Substitutions in a minibinder against a Streptomyces anti-anti-sigma factor

The target was an anti-anti-sigma factor from Streptomyces.

Target sequence: MPFRLTLILHDAPHCTRRCLLLAMPGEIDLANYEELYAEMRAAVDALHARIDSLVLDFTGTAFMDSRGARLVSATREYAVRSGVAVRLAAGGTPETGGVALRVITLTGIRRDVPVYGTVLEAVEGVDELGLELGDAGGW

Starting binder: SPTELELDIAITRLNAVEAEGPGASLDALLNSEERRRNDPAVKRLFKEHPELEDPEKRRRAAERAKEIFYEYLRRQ

This is the structural model for those sequences.
Amino acid sequence: MPFRLTLILHDAPHCTRRCLLLAMPGEIDLANYEELYAEMRAAVDALHARIDSLVLDFTGTAFMDSRGARLVSATREYAVRSGVAVRLAAGGTPETGGVALRVITLTGIRRDVPVYGTVLEAVEGVDELGLELGDAGGW
Amino acid sequence: SPTELELDIAITRLNAVEAEGPGASLDALLNSEERRRNDPAVKRLFKEHPELEDPEKRRRAAERAKEIFYEYLRRQ
């Protein structure tokens, strides 16, 4: 597997979100694009009936070129056919420096796919209302 | 709409600006023999896009990539 898969069945009183989290590799370019895309299609084919969304986690990606943007677009197109939405986690760390977010922004993908700073935000699909609900009471 | 060549040139510049500061120019990145030999990002760019060996194609692609890069900066 060119990436790690985590099935998240998040069942909370305010959010019933089922997602597949894909931890993307450290580098994405032409050398691994076809394998990544084939495995993403296979994951959607196997799990689409059990999930509402696919979360692509780029927070560990230290290099990405236009093939990474193509991968997001192609995977979204494929996943939408099975009723699966795509969301991205692309915040940087000191180690990665926000490379994926810069590429996602520069290529224009951000206009079409929701992008979050952290995996937790992407998994929950957090908006202003979700954050307010998540802050209720002393955590 | 931008080609992958143009996007990859703009991405390469953006990454160089982040690593080296705002003085990193496309001319320095694409026309330096030292960088083409020794900079992994530049070597990768030329490997993926061998048309960049042609100076006129390189110049045209760099001009288009500038617009992509400045559009990105404008949105920051």
């Amino acid at each position: 597997m060119p990436f790690r898969l985590t099935l998240i069945l998040h069942d909370a009183p305010h959010c019933t979100r089922r997602c597949l989290l894909l931890a993307m590799p450290g580098e994405i370019d032409l050398a691994n694009y076809e394998e990544l895309y084939a495995e993403m299609r296979a994951a959607v084919d196997a799990l689409h009936a059990r999930i509402d969304s696919l979360v692509l986690d780029f927070t560990g990606t230290a290099f990405m070129d236009s093939r990474g943007a193509r991968l997001v677009s192609a995977t979204r197109e494929y996943a939408v056919r099975s009723g699966v939405a795509v969301r991205l986690a692309a915040g940087g760390t000191p180690e990665t420096g926000g490379v994926a977010l810069r590429v996602i922004t520069l290529t224009g993908i951000r206009r079409d796919v929701p992008v979050y700073g952290t995996v937790l935000e992407a998994v929950e699909g957090v908006d202003e209302l979700g954050l307010e609900l998540g802050d209720a009471g002393g955590w | 709409s931008p080609t992958e060549l143009e996007l990859d040139i703009a991405i390469t510049r953006l990454n160089a600006v982040e690593a080296e500061g705002p003085g990193a120019s496309l001319d320095a990145l694409l026309n330096s023999e030292e960088r083409r030999r020794n900079d992994p990002a530049v070597k990768r760019l030329f490997k993926e896009h061998p048309e960049l060996e042609d100076p006129e194609k390189r110049r045209r692609a760099a001009e288009r990539a500038k617009e992509i890069f400045y559009e990105y900066l404008r949105r920051q």

All structures and binding outcomes here are computed predictions, with no affinity measurements behind them.

The first mutant was Glu4→Phe + Arg75→Trp. In the binder's first helix, Glu4 had rested against target Ser66 and formed salt bridges with target Arg67 and Arg70, while Arg75, in the fifth helix, sat near the like-charged target Arg111. The pair was predicted to boost binding and became the running best. Phe4 lay against all three of the glutamate's partners, and Trp75 touched target Thr105. An aromatic ring can lie well along arginine side chains, and removing Arg75 may have eased repulsion, but the two effects were not separated.

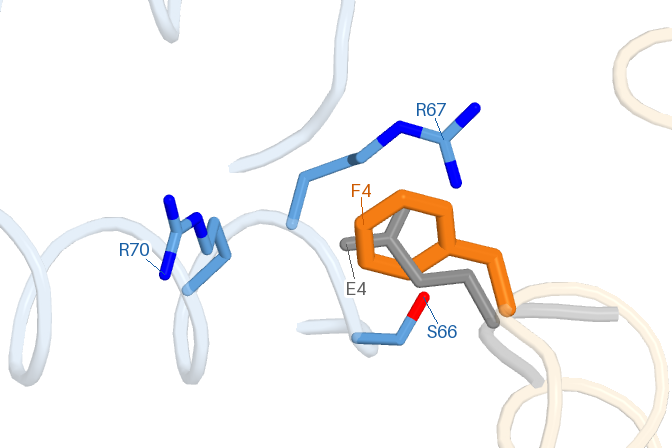
Glu4→Phe beside target Ser66, Arg67 and Arg70, with the old side chain in gray, the new one in orange and target residues in blue. Here and below, any dashes link polar atoms that lie close in one sampled model; the description keeps to bonds found in a majority of the models.

Next came Phe4→Glu + Asn15→Pro, replacing the ring on target Ser66, Arg67 and Arg70 and a first-helix asparagine hydrogen-bonded to target Arg102. This was predicted to impair binding severely, and no reliable complex emerged. Proline cannot make that side-chain bond and tends to disrupt helices, so it was the likelier culprit, particularly as the starting design had accommodated Glu4.

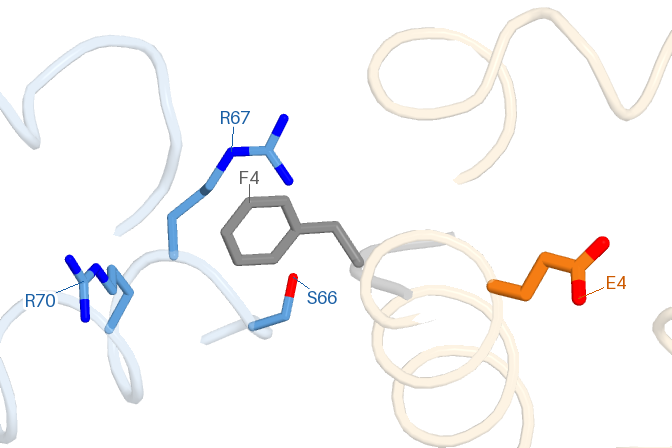
Phe4→Glu overlaid on the earlier pose, with target Ser66, Arg67 and Arg70.

Ala10→Glu changed a small first-helix residue that sat against target Leu106. The substitution was predicted to diminish binding. Glu10 still touched the leucine, but binder Leu14 lost contact with target Arg102. A carboxylate is costly to pull out of water, and a hydrophobic neighbor probably offered nothing in return.

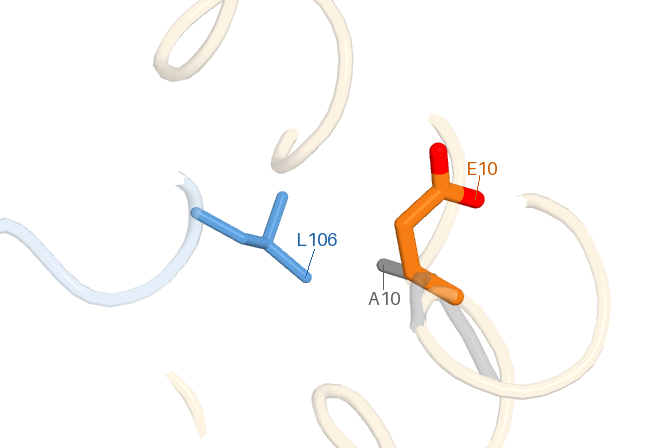
Ala10→Glu beside target Leu106.

Leu7→Phe enlarged a first-helix side chain lying between target Ser66 and Thr107. Predicted binding was essentially unchanged, so Leu7 stayed. The ring kept target Thr107 and traded Ser66 for Leu106, which suggested that the site had room for an aromatic group but that one contact had simply replaced another.

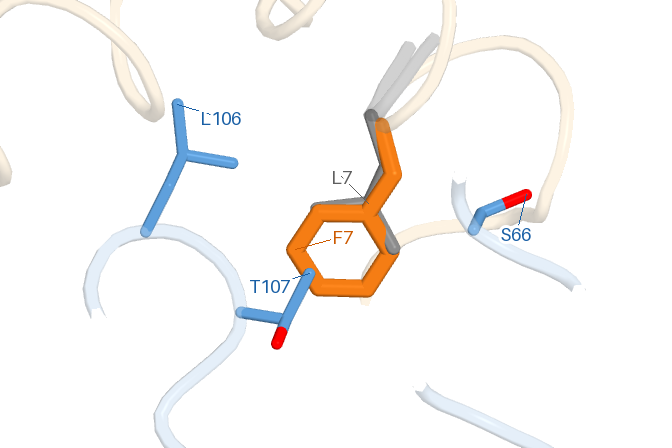
Leu7→Phe with target Ser66, Leu106 and Thr107.

The following mutant combined Ala10→Trp + Ile11→Met + Leu14→Tyr + Tyr72→Phe. Ala10 had touched target Leu106, and Ile11 target Asp65, Ser66 and Val103. Leu14 had reached target Arg102 and Leu106, and Tyr72, in the fifth helix, target Thr105 and Leu106. Together the substitutions were predicted to diminish binding sharply, leaving no dependable pose. Three of the positions surrounded the same target leucine, so two new large rings may have overcrowded it, although no single substitution could be blamed.

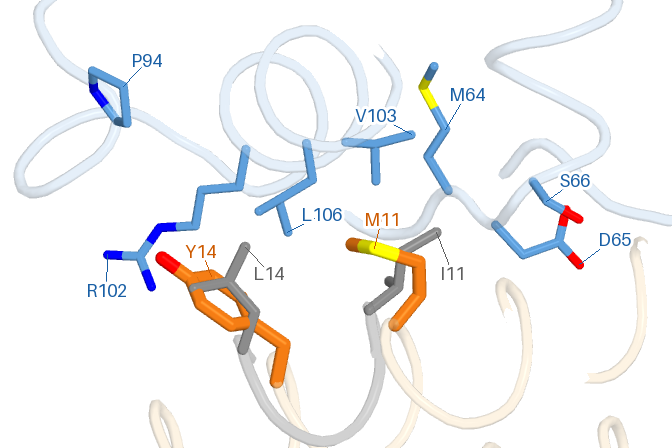
Ile11→Met and Leu14→Tyr among target Asp65, Ser66, Arg102, Val103 and Leu106.

Glu48→Tyr altered a fourth-helix residue that only grazed Leu30 in a target loop. It was predicted to improve binding, and the mutant became the running best. Tyr48 settled against target Asp29 and Leu30 and hydrogen-bonded to the aspartate, while binder Arg44 also came to rest against Asp29. Tyrosine probably suited this loop because it offered a nonpolar face to the leucine and a donor to the acid, where glutamate had brought a like charge.

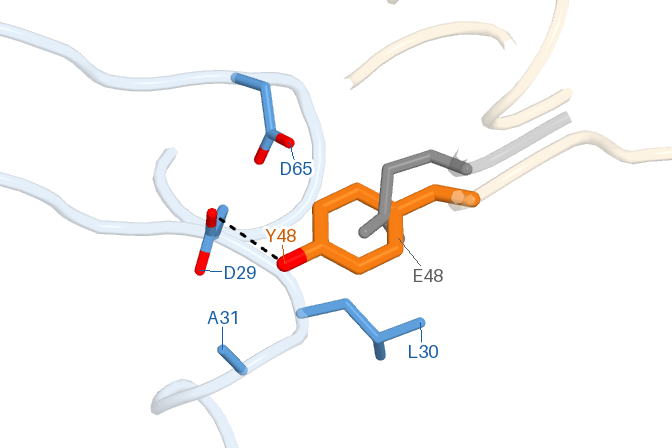
Glu48→Tyr at the target loop containing Asp29, Leu30 and Ala31.

Then came Phe4→Tyr + Leu14→Val + Glu18→Leu + Arg44→Gln. Phe4 had covered target Ser66, Arg67 and Arg70, Leu14 had touched target Arg102 and Leu106, and Glu18 target Arg102. Arg44, in the fourth helix, had formed salt bridges with target Glu27 and Asp29 while leaning on target Phe63. The combination was predicted to impair binding greatly. Tyr4 lost target Ser66 and Val14 lost target Arg102, which Leu18 still touched. Gln44 kept target Phe63 but managed only a hydrogen bond to Asp29. Losing both salt bridges was a plausible major cost, though it was not isolated.

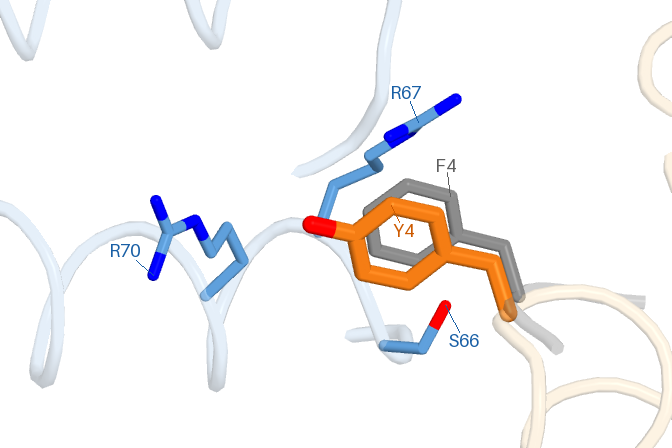
Phe4→Tyr against target Ser66, Arg67 and Arg70.

Another mutant carried Leu7→Tyr + Leu14→Ala + Ala41→Gly + Trp75→Arg. In the running best, Leu7 touched only target Ser66 and Leu14 touched target Arg102 and Leu106, while neither Ala41, in the fourth helix, nor Trp75 had a lasting target contact. The set was predicted to boost binding, and all four were carried forward. Tyr7 lay on target Leu106 and Thr107, Ala14 kept target Arg102, and binder Ile11 gained target Leu106. Arg75 was back near target Arg111. Trimming position 14 may have let the helix seat differently, since a ring alone at position 7 had made no real difference earlier, but the credit belonged to the group.

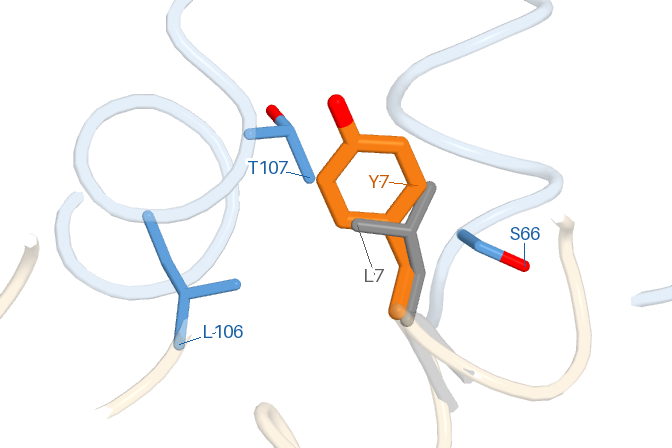
Leu7→Tyr with target Ser66, Leu106 and Thr107.

In Arg13→Tyr + Glu18→Lys + Leu29→Ile, only Glu18 had a steady partner, target Arg102. Binder Arg13 and Leu29, in the first and second helices, had none. This mutant was predicted to improve binding and took over as the running best. Lys18 still lay against target Arg102, Tyr13 and Ile29 made no steady target contact, and binder Tyr72 lost a contact with Arg102 picked up in the previous step. The contacts did not explain the gain, especially with a positive charge now beside an arginine.

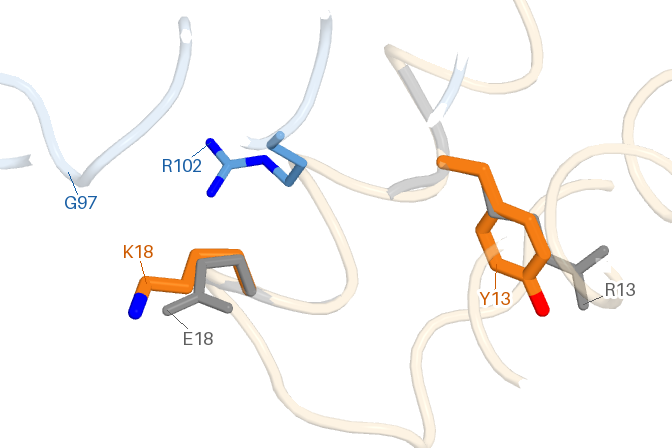
Glu18→Lys and Arg13→Tyr, shown with target Gly97 and Arg102.

Tyr7→Asp + Ile11→Glu + Asn15→Ala ran along one face of the first helix. Tyr7 had touched target Leu106 and Thr107, Ile11 had touched target Asp65, Ser66, Val103 and Leu106, and Asn15 had bonded to target Arg102. The trio was predicted to diminish binding drastically, and no convincing complex was found. It probably suffered from placing two acids on a largely nonpolar patch, one of them near target Asp65, while also giving up a hydrogen bond.

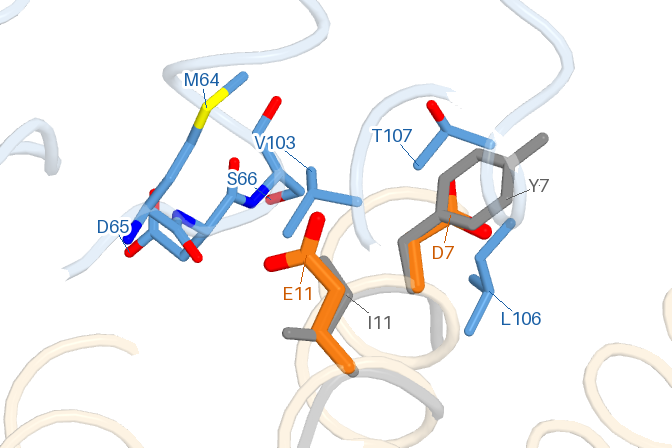
Ile11→Glu and Tyr7→Asp overlaid on the earlier pose, near target Asp65, Val103, Leu106 and Thr107.

Ala14→Lys lengthened the small residue resting on target Arg102. On its own it was predicted to impair binding severely, with no trustworthy pose. Leucine had fitted here in earlier designs, so size alone was an unlikely explanation. More probably, a long charged chain was unwelcome between target Arg102 and the nearby nonpolar residues, whereas Lys18, a turn further along, may have had easier access to water.

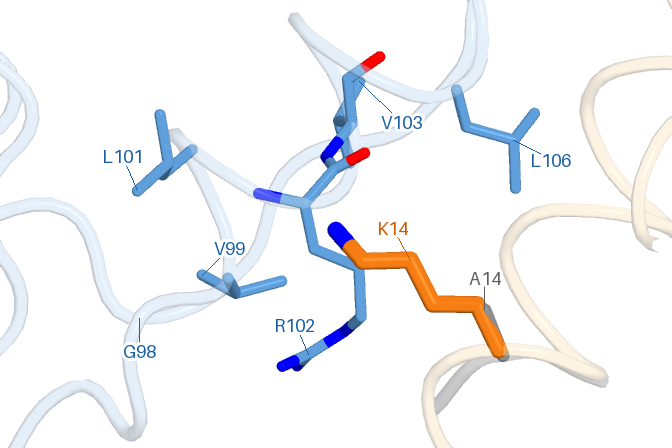
Ala14→Lys overlaid on the earlier pose, among target Val99, Arg102, Val103 and Leu106.

The next mutant was Ile11→Phe + Arg44→Met + Gln76→Met. Ile11 had sat among target Asp65, Ser66, Val103 and Leu106, Arg44 had paired with target Glu27 and Asp29 beside Phe63, and the terminal Gln76 had just brushed target Thr105. These substitutions were predicted to diminish binding greatly, and the binder could not be placed reliably. A rigid ring may have been too large for the isoleucine's site, and methionine could not form the salt bridges. Either might have been enough.

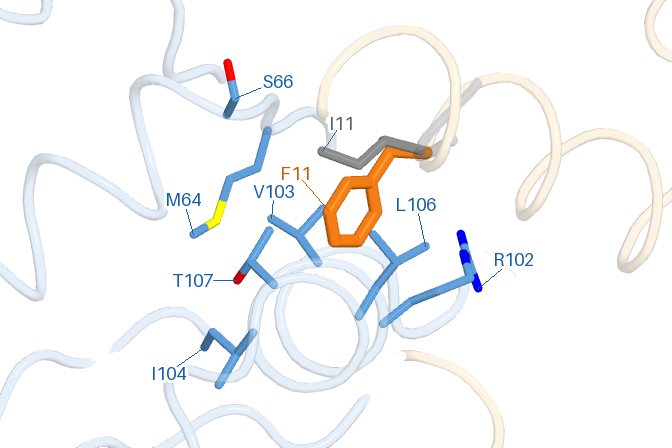
Ile11→Phe overlaid on the earlier pose, among target Met64, Ser66, Val103 and Leu106.

Phe4→Leu + Ala14→Val + Arg44→Lys + Tyr48→Met touched both the first and fourth helices. Phe4 had lain on target Ser66, Arg67 and Arg70, with a backbone hydrogen bond to the serine, and Ala14 on target Arg102. Arg44 had held target Glu27, Asp29 and Phe63, and Tyr48 target Asp29 and Leu30. The mutant was predicted to impair binding heavily. Leu4 retained only target Arg67, and Val14 moved to target Leu106. Lys44 lost the bridge to target Glu27, while Met48 kept only target Leu30. The losses probably added up, and lysine's single charged tip seemed less able than arginine's broad one to span two acids.

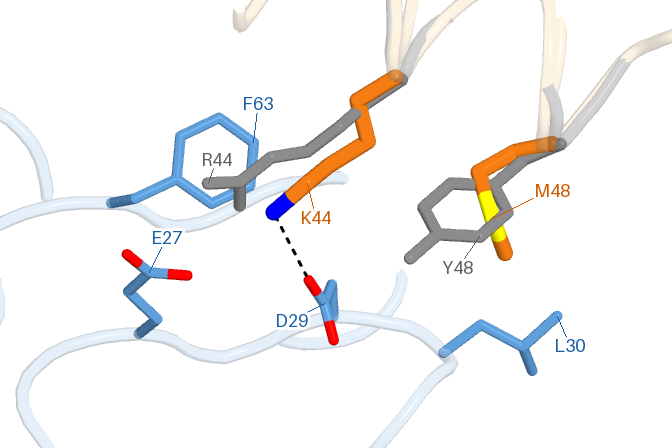
Arg44→Lys and Tyr48→Met with target Glu27, Asp29, Leu30 and Phe63, the old binder overlaid on the new pose.

Asn15→Trp replaced the hydrogen-bond partner of target Arg102. This single substitution was predicted to diminish binding sharply. Trp15 did lie against target Val99 and Arg102, but the hydrogen bond was gone, binder Ile11 lost target Ser66, and binder Ala14 lost Arg102. The bulky ring may have nudged the helix out of place, so the added surface failed to compensate.

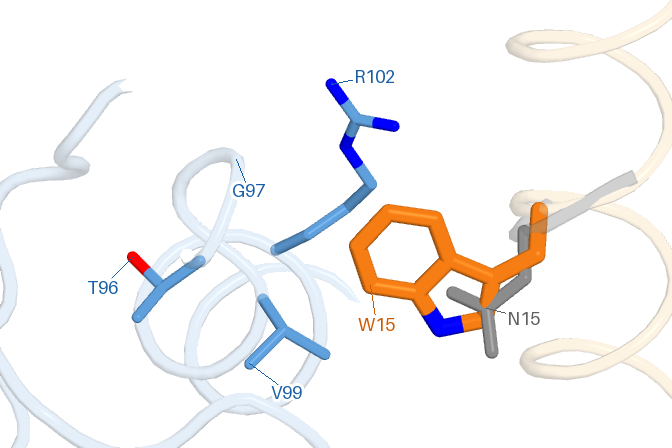
Asn15→Trp beside target Thr96, Gly97, Val99 and Arg102.

Ala10→Glu + Ala14→Arg + Arg44→His + Tyr48→Met replaced the alanines on target Leu106 and Arg102, respectively, and the two residues that gripped target Asp29 and its neighbors. The combination was predicted to impair binding severely and gave no credible pose. Glu10 had already been unfavorable alone, and Arg14 resembled the poorly tolerated lysine. Histidine, shorter and mostly neutral, and the nonpolar methionine probably weakened the hold on the acidic loop too.

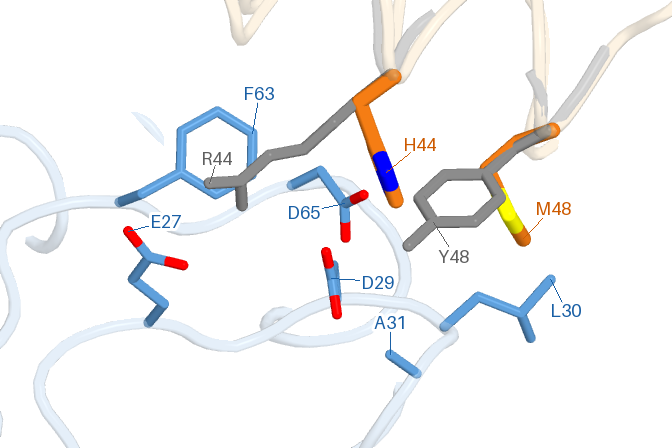
Arg44→His and Tyr48→Met overlaid on the earlier pose, near target Glu27, Asp29, Leu30 and Phe63.

Tyr72→Ala + Arg75→Tyr changed the fifth helix. Tyr72 had touched target Thr105 and Leu106, and Arg75 had hydrogen-bonded to the backbone of Thr105 while close to target Arg111. Predicted binding stayed about level, and the running best was kept. Ala72 retained target Leu106, Tyr75 had no steady partner, and binder Phe69 and Leu73 picked up the target's terminal Trp139. Meanwhile binder Tyr7 and Ala10 lost target Leu106, and Ala14 lost target Arg102. The new contacts may have offset those losses.

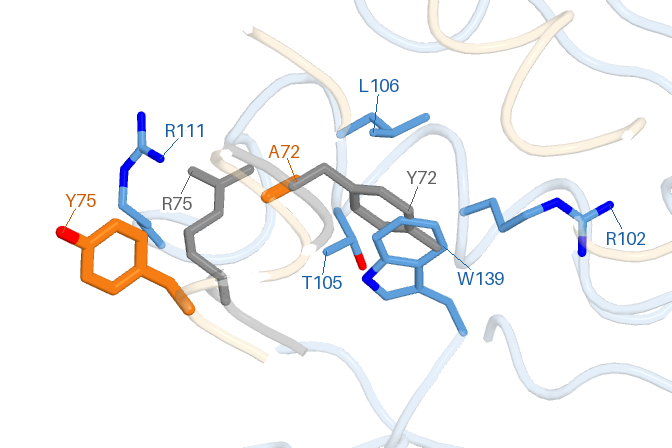
Tyr72→Ala and Arg75→Tyr with target Thr105, Leu106, Arg111 and Trp139.

Phe4→Glu + Ile11→Val + Asn15→Gln altered the ring on target Ser66, Arg67 and Arg70, the isoleucine among target Asp65, Ser66, Val103 and Leu106, and the asparagine bonded to target Arg102. It was predicted to diminish binding greatly. Glu4 re-formed its salt bridges, binder Asp8 added one to target Arg67, and Gln15 kept the hydrogen bond, but Val11 reached only target Val103. Extra ion pairs apparently could not replace close packing, although the three substitutions were not tested separately.

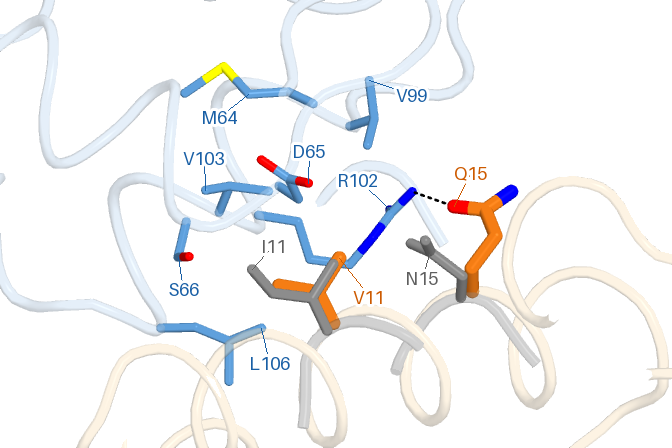
Ile11→Val and Asn15→Gln near target Asp65, Ser66, Arg102, Val103 and Leu106.

The mutant Phe4→Ile + Ala14→Arg + Lys18→Phe + Tyr72→Arg replaced the ring on target Ser66, Arg67 and Arg70, two neighbors of target Arg102, and the tyrosine on target Thr105 and Leu106. It was predicted to impair binding drastically, with no well-defined complex. Arg14 again put a long positive chain where lysine had been damaging, and Arg72 brought charge toward target Leu106. Both were plausible causes, as was losing the ring at position 4.

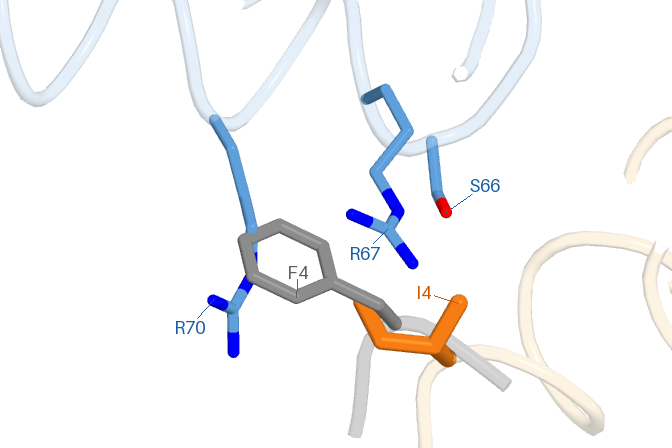
Phe4→Ile beside target Ser66, Arg67 and Arg70.

The best design overall was the one produced by Arg13→Tyr + Glu18→Lys + Leu29→Ile. It also carried Phe4, Tyr7, Ala14, Gly41 and Tyr48, with position 75 back at arginine. Its interface was modelled with confidence, and it was predicted to bind far better than the starting design.

Final binder: SPTFLEYDIAITYANAVKAEGPGASLDAILNSEERRRNDPGVKRLFKYHPELEDPEKRRRAAERAKEIFYEYLRRQ

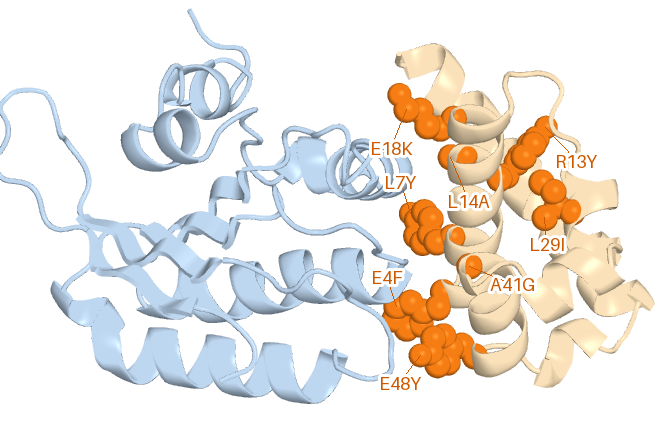
The final complex, with the target in pale blue, the binder in pale orange and side chains that differ from the start as orange spheres.

The predictions favored a binder whose first helix fitted closely against target Ser66, Val103 and Leu106. That meant phenylalanine at position 4 over target Arg67 and Arg70, tyrosine or another sizable hydrophobe at 7, isoleucine at 11, alanines at 10 and 14, and a compact hydrogen-bonding asparagine at 15 for target Arg102. Binder Asp8 hydrogen-bonded to target Ser66 but was never varied. At the target's acidic loop, the favored pairing was Arg44, bridging Glu27 and Asp29, with Tyr48 on Asp29 and Leu30. Binder Ile68 and Tyr72 added cover for target Leu106, though positions 72 and 75 appeared more forgiving.

The clearest things to avoid, each predicted to hurt on its own, were glutamate at 10, lysine at 14 and tryptophan at 15. Every mutant that replaced Ile11 or Arg44 also fared much worse, but always alongside other substitutions, so the case for keeping those two was consistent though indirect.